# Redesigning a minibinder for developmentally-regulated GTP-binding protein 2 homolog

The binder covers a patch of helices, loops and a short strand on this eukaryotic protein. Methionines and other nonpolar side chains lie there among charged groups and exposed backbone.

Target sequence: MGILEKIKDIEAEMSRTQKNKATEYHLGLLKAKLARLRQQLLDPPKSSGKGGDGFEVLKSGDARVALIGFPSVGKSTILTKLTETKSLAAAYEFTTLTCIPGVIQHKGARIQLLDTPGIIEGASQGRGRGRQVIAVARTADLILMMLDANKGEIQKRLLQEELESIGIRLNSQPPNIYFKLKSAGGVNLTATQTLTKITEKLAKSILHEYKIFNCDLVIRCDPTVDELIDAIEGRRSYIRCLYVYNKMDHMSMEDVDRLSRQPNSVVISCNMNLNLDFLLDKIWDYLNLVRVYTKLRGASPDFNDAIILREGATMEDICRFLHKELVSQFKYGIVWGVSAKHCPQRVGISHALEDEDVIQIVKK

Starting binder, 84 residues: MELTEEQKEFVDKLQKSLLVYFRQKARERGIDDEEVLLRLIREYADKLKERLKEAGIPDDSVEELVEEMAGEVIKRFKKREKER

Predicted complex (target, then binder):
């Protein structure tokens, strides 16, 4: 019996099993078995391991955004509207499917926008085609999920389930769980707060399903079974997702109002160029980008040549970006901007930078 | 102000865009104050005026129409707050 057939059998058993206290333990074990089988589909066998290099798209620019959606939702139109130039890199990386990346230029950043081939049912049904979607999605810094405004909830659920089945977790954080394999000493399980969604008995049974008999497991949250499994697997991609509802010009005012209130959502019309500037600003925010400008001693800063970094970046990160030797040559930095208490301010190498900071590096 | 049916459909679509813009901007900035909402509407209004002119709506009608559209957005904000 193939892996896909085993998955279908487990899914069928789960769907016919009532969700109550009497079945909660059984359902938890089925989730663990399902997660293991789904992971086996993602791992290429070494004896046939030809897939890894053929599925990667070369990263270029400051960030990568994957565009996911059903074929008719306007993916190609939004690529045309948001991008001013085609990326000349890497289209051939999808040797069986042509992917033409675009480049968004916004606030000085170059953001690669990748259209996925519009495969909505492919990841769990067809290994080759679903794997290409997986590769693009797993390398993305942000997922834009394009939805038809009239059928958006159904489309959203289907795409969420597809991405989750391949190890992607949308708009969530890794659970606060520490897990470390050991060679001996048995299962050492500690919970720092009350567990209401799982039990210690179920957690140990899930570990045994994974053939884990010696580990440290410290649970610092109240996790679901799925979150516990995610921590044990350790191979999940946690990626932010914007839900982009297109074609608002064809919707009622009431539906537009309702969708615009949804979390992680943007409502647009590509055809009428409605709300696209807000979408660009949300993409910037969801990518956690910051702009830092440099200046030389005695010169004006170059506001046309921002260094694009991620939130939490430090002076050390700027030094590494500019030249690898600058970290060792760094004496102190001078910062103008929001990160400074006094403007200008002398700062050390671990100083955290904020958007639109201007910095000067002083060398030894 | 007598608009063609085509112009009426266009205005309706821009009305939806205005509502979406303010719903999302208001949430982003934590804004529930009518005076701040009116300022946001004015910031967006210049973009809408140009779109209305391109649709063939006379300049003297554009100001009145934008005010009507803004009023509808504010009315929907008040209604939704009350019905929570």
């Amino acid at each position: 019996m193939g892996i896909l057939e085993k998955i279908k059998d487990i899914e069928a058993e789960m769907s016919r099993t009532q969700k109550n206290k009497a079945t909660e333990y059984h359902l938890g074990l089925l989730k663990a078995k399902l997660a293991r089988l789904r992971q086996q589909l993602l791992d290429p066998p070494k004896s046939s391991g030809k897939g890894g290099d053929g599925f990667e798209v070369l990263k270029s620019g400051d960030a990568r955004v994957a565009l996911i959606g059903f074929p008719s939702v306007g993916k190609s139109t939004i690529l045309t509207k948001l991008t001013e130039t085609k990326s000349l890199a890497a289209a051939y990386e999808f040797t069986t499917l042509t992917c033409i990346p675009g480049v968004i230029q916004h606030k000085g950043a170059r953001i690669q926008l990748l259209d996925t081939p519009g495969i909505i049912e492919g990841a769990s049904q067809g290994r080759g085609r679903g794997r290409q979607v997986i590769a693009v999605a797993r390398t993305a810094d942000l997922i834009l999920m394009m939805l038809d405004a009239n059928k958006g909830e159904i489309q959203k659920r289907l795409l969420q389930e597809e991405l989750e089945s391949i190890g992607i977790r949308l708009n969530s954080q890794p659970p606060n769980i520490y897990f470390k394999l050991k060679s001996a000493g048995g299962v050492n399980l500690t919970a720092t707060q009350t567990l209401t969604k799982i039990t210690e008995k179920l957690a140990k049974s899930i570990l045994h399903e994974y053939k884990i008999f010696n580990c440290d497991l410290v649970i610092r949250c109240d996790p679901t079974v799925d979150e516990l499994i995610d921590a044990i697997e350790g191979r999940r991609s946690y990626i932010r997702c914007l839900y982009v509802y297109n074609k608002m010009d064809h919707m009622s005012m009431e539906d537009v109002d309702r969708l615009s209130r949804q979390p992680n959502s943007v409502v647009i019309s590509c055809n009428m160029n409605l709300n696209l500037d807000f979408l660009l600003d949300k993409i910037w925010d969801y990518l956690n980008l910051v702009r830092v400008y440099t200046k030389l001693r005695g010169a004006s800063p170059d506001f046309n040549d921002a260094i694009i970094l991620r939130e939490g970046a430090t002076m050390e990160d700027i030094c590494r970006f500019l030249h690898k030797e600058l970290v060792s040559q760094f004496k102190y930095g001078i910062v103008w901007g929001v990160s400074a208490k006094h403007c200008p301010q002398r700062v050390g190498i671990s100083h955290a930078l904020e958007d639109e900071d201007v910095i000067q590096i002083v060398k030894k | 102000m007598e608009l063609t049916e085509e112009q009426k459909e266009f205005v309706d679509k821009l009305q939806k865009s205005l509502l979406v813009y303010f719903r999302q901007k208001a949430r982003e900035r934590g804004i529930d104050d009518e005076e701040v909402l009116l300022r946001l509407i004015r910031e967006y209004a210049d973009k809408l005026k140009e779109r209305l002119k391109e649709a063939g709506i006379p300049d003297d009608s554009v100001e009145e129409l934008v005010e009507e559209m803004a009023g509808e957005v504010i009315k929907r904000f008040k209604k939704r707050e009350k019905e929570r």

Throughout, residues numbered in the 200s belong to the target and all others to the binder. Helix 1 of the binder runs from Met272 and Asp249, across Met253 and Val256, toward Arg261 and Phe278. Helix 2 sits by Asp277, and helix 3 by Met253 and Arg261.

All structures and changes in binding described here are computed, not measured. Each variant is made from, and compared with, the best design so far, called the working design.

## p.Arg27Lys, p.Glu28Lys and p.Arg76Met

With these changes in place, the target is predicted to be engaged less well than by the starting design. Lys27 gives up the arginine's packing against Arg261, and Met76 stays on Met253 but cannot keep the salt bridge to Glu254. Those losses may outweigh the new bridge from Lys28 to Asp285. The starting design stays.

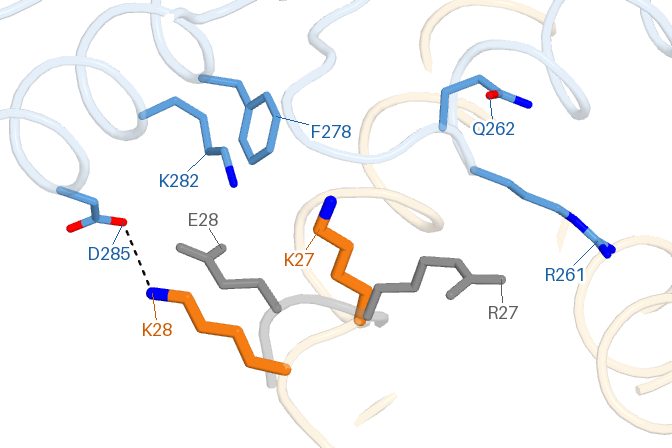
Changes p.Arg27Lys and p.Glu28Lys near Arg261, Gln262 and Asp285, with old side chains gray, new ones orange and target residues blue. These views use one predicted model apiece and draw its polar contacts as dashes; the text follows the consensus of the predictions, so the two can differ.

## p.Ser17Ala, p.Val20Asp and p.Arg27Phe

For this trio, predicted binding worsens sharply, and the model cannot place the binder reliably. Before the changes, Ser17 touches Leu274, Arg27 touches Arg261, and Val20 nestles among Met248, Val256, Ser260 and Val267. Burying a charge in that largely nonpolar spot is a likely cause, though it is not tested alone. The variant is dropped.

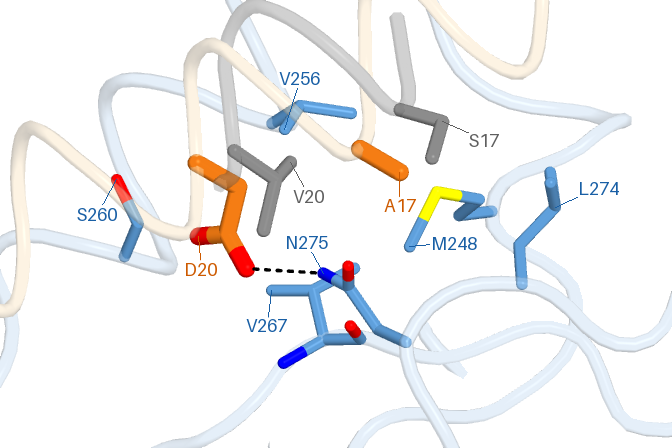
Changes p.Val20Asp and p.Ser17Ala with target Met248, Val256, Val267 and Leu274.

## p.Arg23Lys and p.Arg80Tyr

This variant is expected to leave the binder far less able to bind, with no dependable docked structure. Both original arginines lie against Arg261, and Arg23 also pairs with Asp257. Lysine keeps the charge but lacks arginine's flat, stackable end, which may matter here, although Tyr80 could equally be responsible. Neither change is kept.

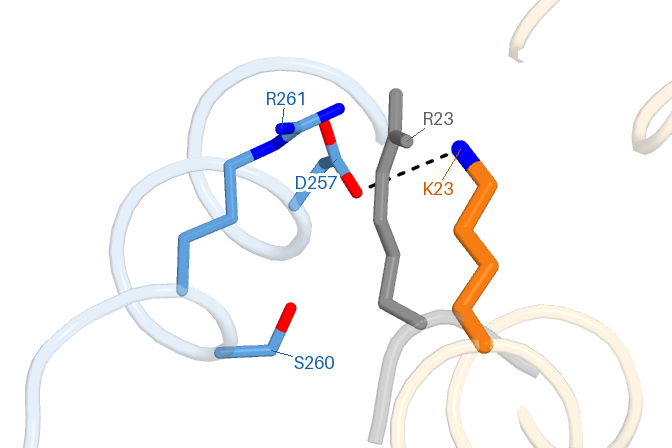
Change p.Arg23Lys with target Asp257, Ser260 and Arg261.

## p.Tyr21Phe and p.Tyr44Arg

The binder with these changes is predicted to outbind the starting design. Tyr21 only grazes Asn275, whereas Phe21, lacking the hydroxyl, packs against Phe278. On helix 2, Tyr44 has no lasting contact, but Arg44 hydrogen-bonds to Asn275 and forms a salt bridge with Asp277. The backbone of residue 17 also gains a bond to Asn275, and Glu28 pairs with Lys282. Either substitution could help, and both enter the working design.

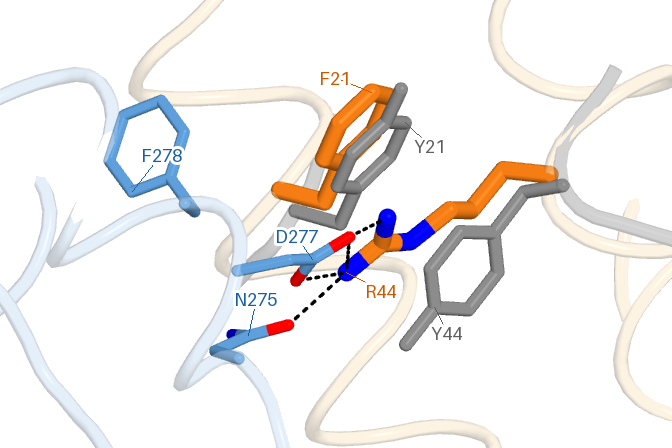
Changes p.Tyr21Phe and p.Tyr44Arg with target Asn275, Asp277 and Phe278.

## p.Ser17Ala, p.Leu19Tyr and p.Arg23Tyr

With these three in place, the modelled binder engages the target better than the working design does. Ala17 keeps the serine's contacts and adds Met248. Tyr19 covers Met253 and Asp257 as leucine does, while adding a hydrogen bond to Asp257. Tyr23 sacrifices a salt bridge to Asp257, but trades a like charge beside Arg261 for a ring that packs there and hydrogen-bonds to it.

Credit cannot be divided, and all three are carried forward. Ala17 also appears in the Asp20 variant, a reminder that a poor combination does not condemn each member.

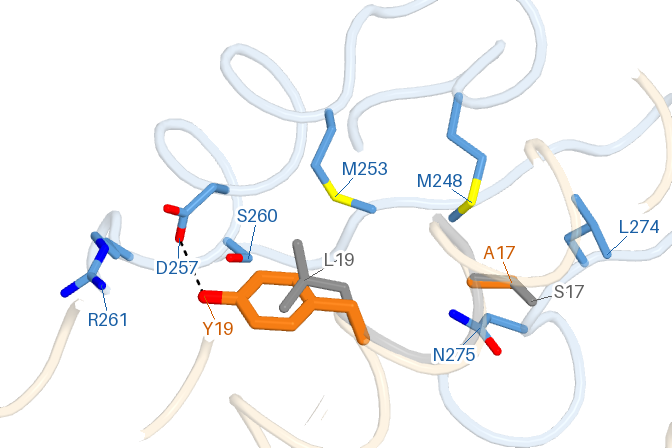
Changes p.Leu19Tyr and p.Ser17Ala with target Met248, Met253, Asp257 and Leu274.

## p.Tyr23His, p.Glu28Arg and p.Arg44Tyr

Here computed binding falls steeply. His23 still packs against Ser260 and Arg261 but loses the hydrogen bond. Arg28 puts a positive charge beside Lys282, where glutamate makes a salt bridge, and Tyr44 forfeits the links to Asn275 and Asp277. The cost is probably shared, and the working design stands.

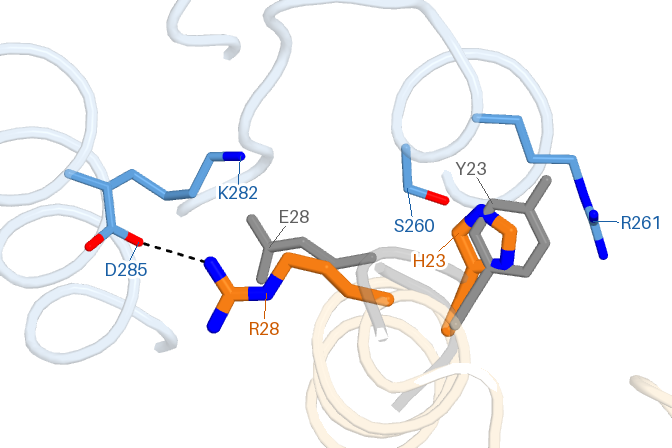
Changes p.Tyr23His and p.Glu28Arg with target Ser260, Arg261 and Lys282.

## p.Gln15Met, p.Arg44Gln and p.Lys47Phe

This variant is predicted to be much less able to bind. Positions 15 and 47 only brush the target before and after. Gln44, shorter than arginine and uncharged, holds neither Asn275 nor Asp277, making it the main suspect, although Arg80 also loses packing against Arg261. The changes are discarded.

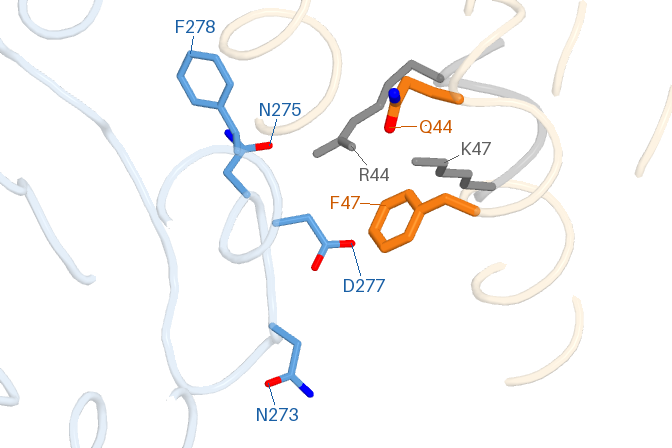
Changes p.Arg44Gln and p.Lys47Phe with target Asn273, Asn275 and Asp277.

## p.Lys13Tyr, p.Lys47Arg and p.Arg80Glu

The binder with this set roughly matches the working design in the model. Tyr13 adds Leu274 to the lysine's contacts with Asp249 and Met272, and Arg47 turns a glancing contact with Asp277 into a salt bridge. Arg80 attracts Asp257 and repels Arg261, while Glu80 does the reverse, so the swap may be an even trade. More contacts bring no clear gain, and nothing is adopted.

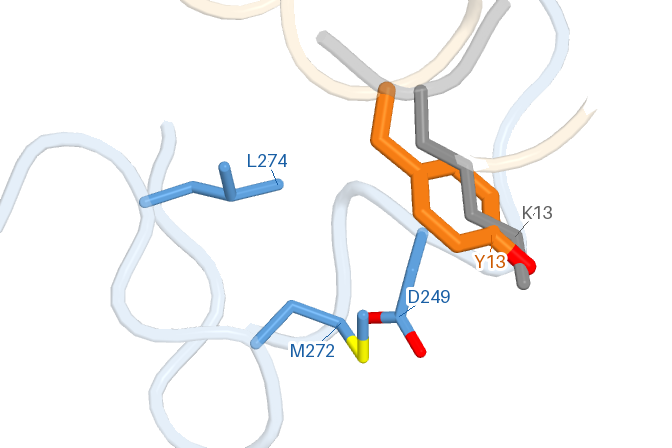
Change p.Lys13Tyr with target Asp249, Met272 and Leu274.

## p.Lys13Phe, p.Lys16Tyr and p.Glu28Lys

With these changes, predicted engagement is far poorer, and no trustworthy arrangement emerges. Lys16 normally lies across Met253 and Val256 and donates hydrogen bonds to the backbone of Met248 and Met251, a geometry tyrosine is unlikely to copy. Lys28 also removes the partner of Lys282. Phe13 seems less suspect, since the previous variant tolerates a ring there. None is retained.

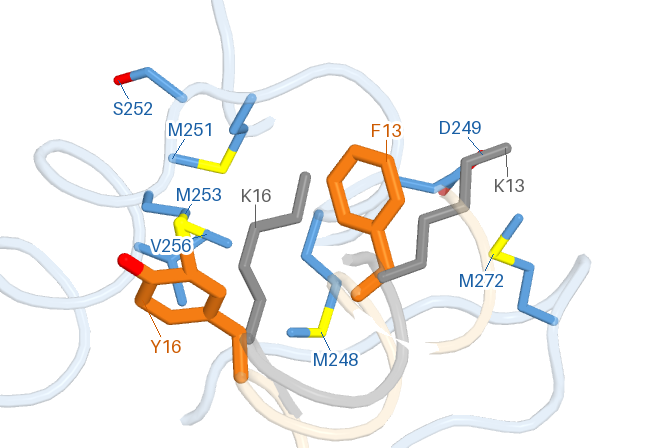
Changes p.Lys16Tyr and p.Lys13Phe with target Met248, Asp249, Met251 and Met272.

## p.Lys16Leu and p.Arg80Gln

For this pair, modelled binding weakens greatly. Leu16 packs against Met248, Met253 and Val256, but has no amino group to offer the target backbone. Gln80 loses the bridge to Asp257, and Val20 slips off Ser260 and Val267. Nonpolar packing apparently does not make up for these losses, and the pair is set aside.

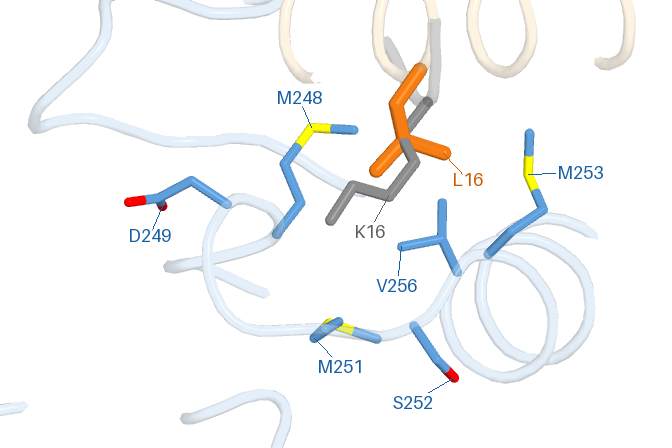
Change p.Lys16Leu with target Met248, Met251, Met253 and Val256.

## p.Lys16Asn, p.Arg80Gln and p.Arg84Asp

This variant is expected to bind less well. Asn16 is polar but probably too short to reach the backbone that lysine holds, and it retains only Met253. Gln80 exchanges the Asp257 bridge for a hydrogen bond to Arg261, and Asp84 removes a like charge near Arg261 without making steady contact. The Glu28 bridge to Lys282 also disappears. The working design is unchanged.

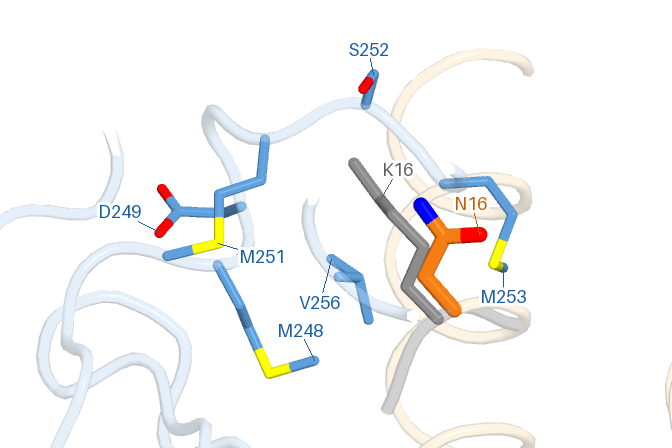
Change p.Lys16Asn with target Met248, Met251 and Met253.

## p.Arg80Lys

The binder with p.Arg80Lys is predicted to perform about as well as the working design. Lysine preserves the salt bridge to Asp257 and the packing against Arg261, so arginine's particular shape seems unnecessary here. With no clear gain, Arg80 stays.

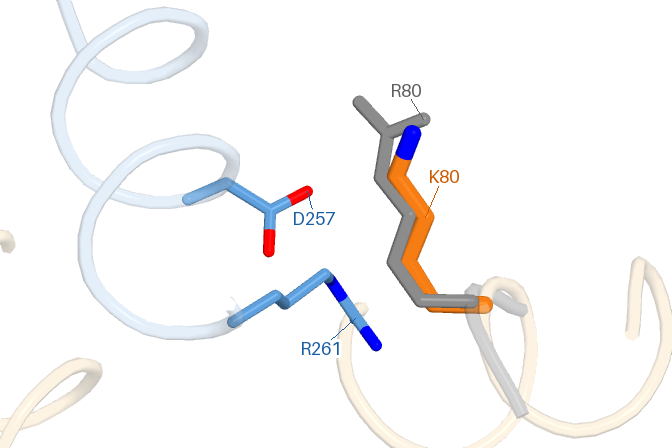
Change p.Arg80Lys with target Asp257 and Arg261.

## p.Ala17Met, p.Arg44Glu and p.Arg80Ala

With this combination, computed engagement is much worse. Met17 still touches Met248 and Leu274, but its backbone bond to Asn275 is gone, perhaps because the larger side chain shifts the helix. Glu44 is the wrong charge for Asp277 and loses Asn275 too, while Ala80 cannot pair with Asp257. All three are left behind.

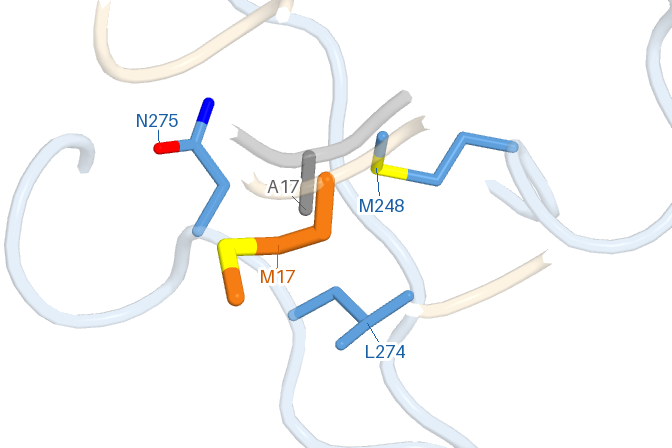
Change p.Ala17Met with target Met248, Leu274 and Asn275.

## p.Gln24Trp, p.Arg51Gln and p.Arg76Leu

Predicted binding drops heavily with these changes. Trp24 packs against Phe278 and Lys282 but gives up glutamine's hydrogen bonds to the backbone of Ser260 and Ser265. Gln51 likewise loses arginine's bond to the Met272 backbone, while Leu76 keeps the Met253 contact. Phe21 also leaves Phe278, suggesting that tryptophan crowds it. The variant is not kept.

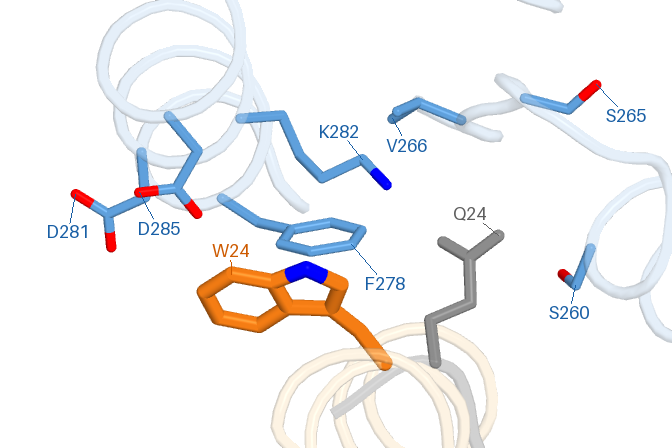
Change p.Gln24Trp with target Ser260, Ser265, Phe278 and Lys282.

## p.Lys25Thr

This single change is predicted to leave the binder better able to bind. Lys25 packs against Phe278, whereas the shorter threonine hardly reaches it. Elsewhere, Lys16 gains packing against Met248 and Tyr23 loses its hydrogen bond to Arg261. These contacts do not readily explain the gain. Thr25 joins the working design.

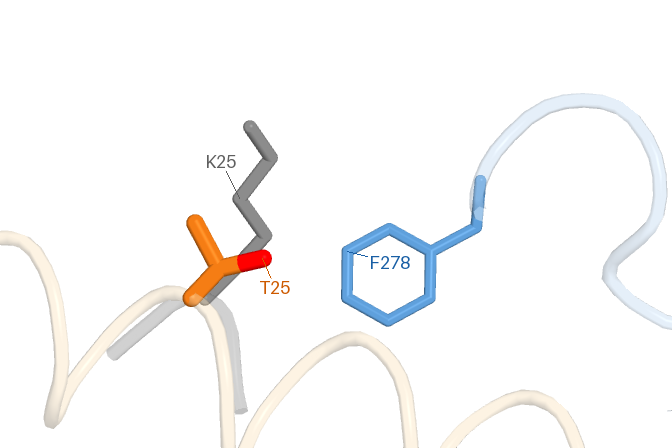
Change p.Lys25Thr with target Phe278.

## p.Phe10Leu, p.Arg76Phe and p.Phe77Tyr

The binder with these changes is about level with the working design in predicted binding. Leu10 loses most of the ring's contact with Met272, while Phe76 adds Asp257 to the arginine's contact with Met253. Position 77 makes no steady contact either way. Tyr19, Tyr23 and Glu81 gain polar links to Arg261, but gains and losses may cancel, and the changes are not adopted.

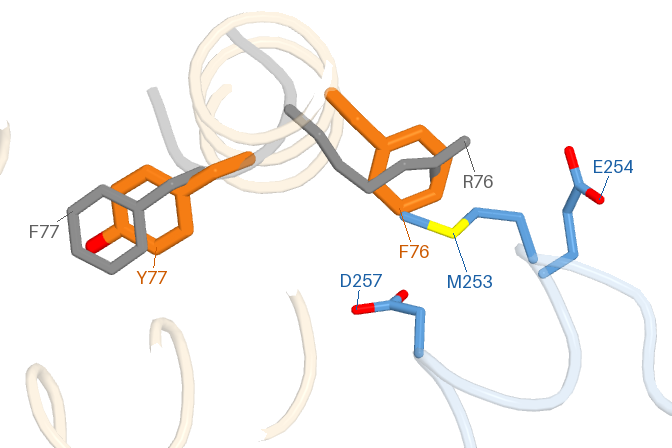
Changes p.Arg76Phe and p.Phe77Tyr with target Met253, Glu254 and Asp257.

## The final design

The best design overall carries p.Ser17Ala, p.Leu19Tyr, p.Tyr21Phe, p.Arg23Tyr, p.Lys25Thr and p.Tyr44Arg. It is predicted to bind far better than the starting design, through a confidently modelled interface.

Final sequence: MELTEEQKEFVDKLQKALYVFFYQTARERGIDDEEVLLRLIRERADKLKERLKEAGIPDDSVEELVEEMAGEVIKRFKKREKER

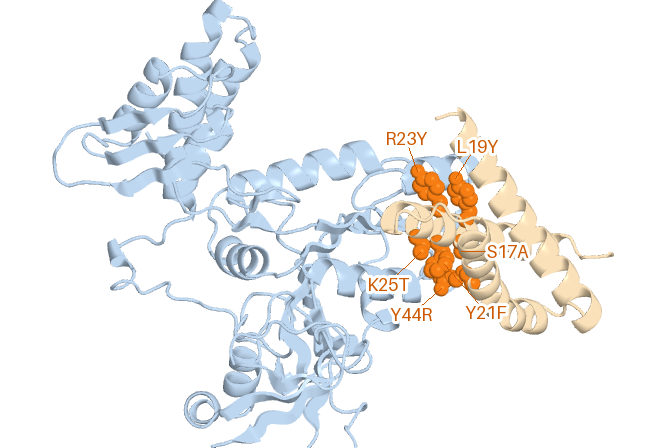
The whole final complex, with the target pale blue, the binder pale orange and side chains that differ from the start shown as orange spheres.

## What this target asks of a binder

The predictions favor an interface carried by helix 1, with small nonpolar Ala17 and Val20 at its center, Phe21 against Phe278, and tyrosines at 19 and 23 beside Asp257 and Arg261. Threonine is preferred to lysine at 25. Around this center they favor polar side chains that reach the target backbone, namely Lys16, Gln24 and Arg51, along with Arg44 for Asn275 and Asp277, and Glu28 for Lys282. Position 80 seems to suit a long charged residue that pairs with Asp257 or Arg261, while 10, 13, 47 and 76 appear more forgiving.

The models argue against a charge at 20, bulk at 17 or 24, a positive charge at 28, and replacing Lys16 or Arg44. Most of these preferences are inferred from combined changes, so they are less certain than the results of single substitutions.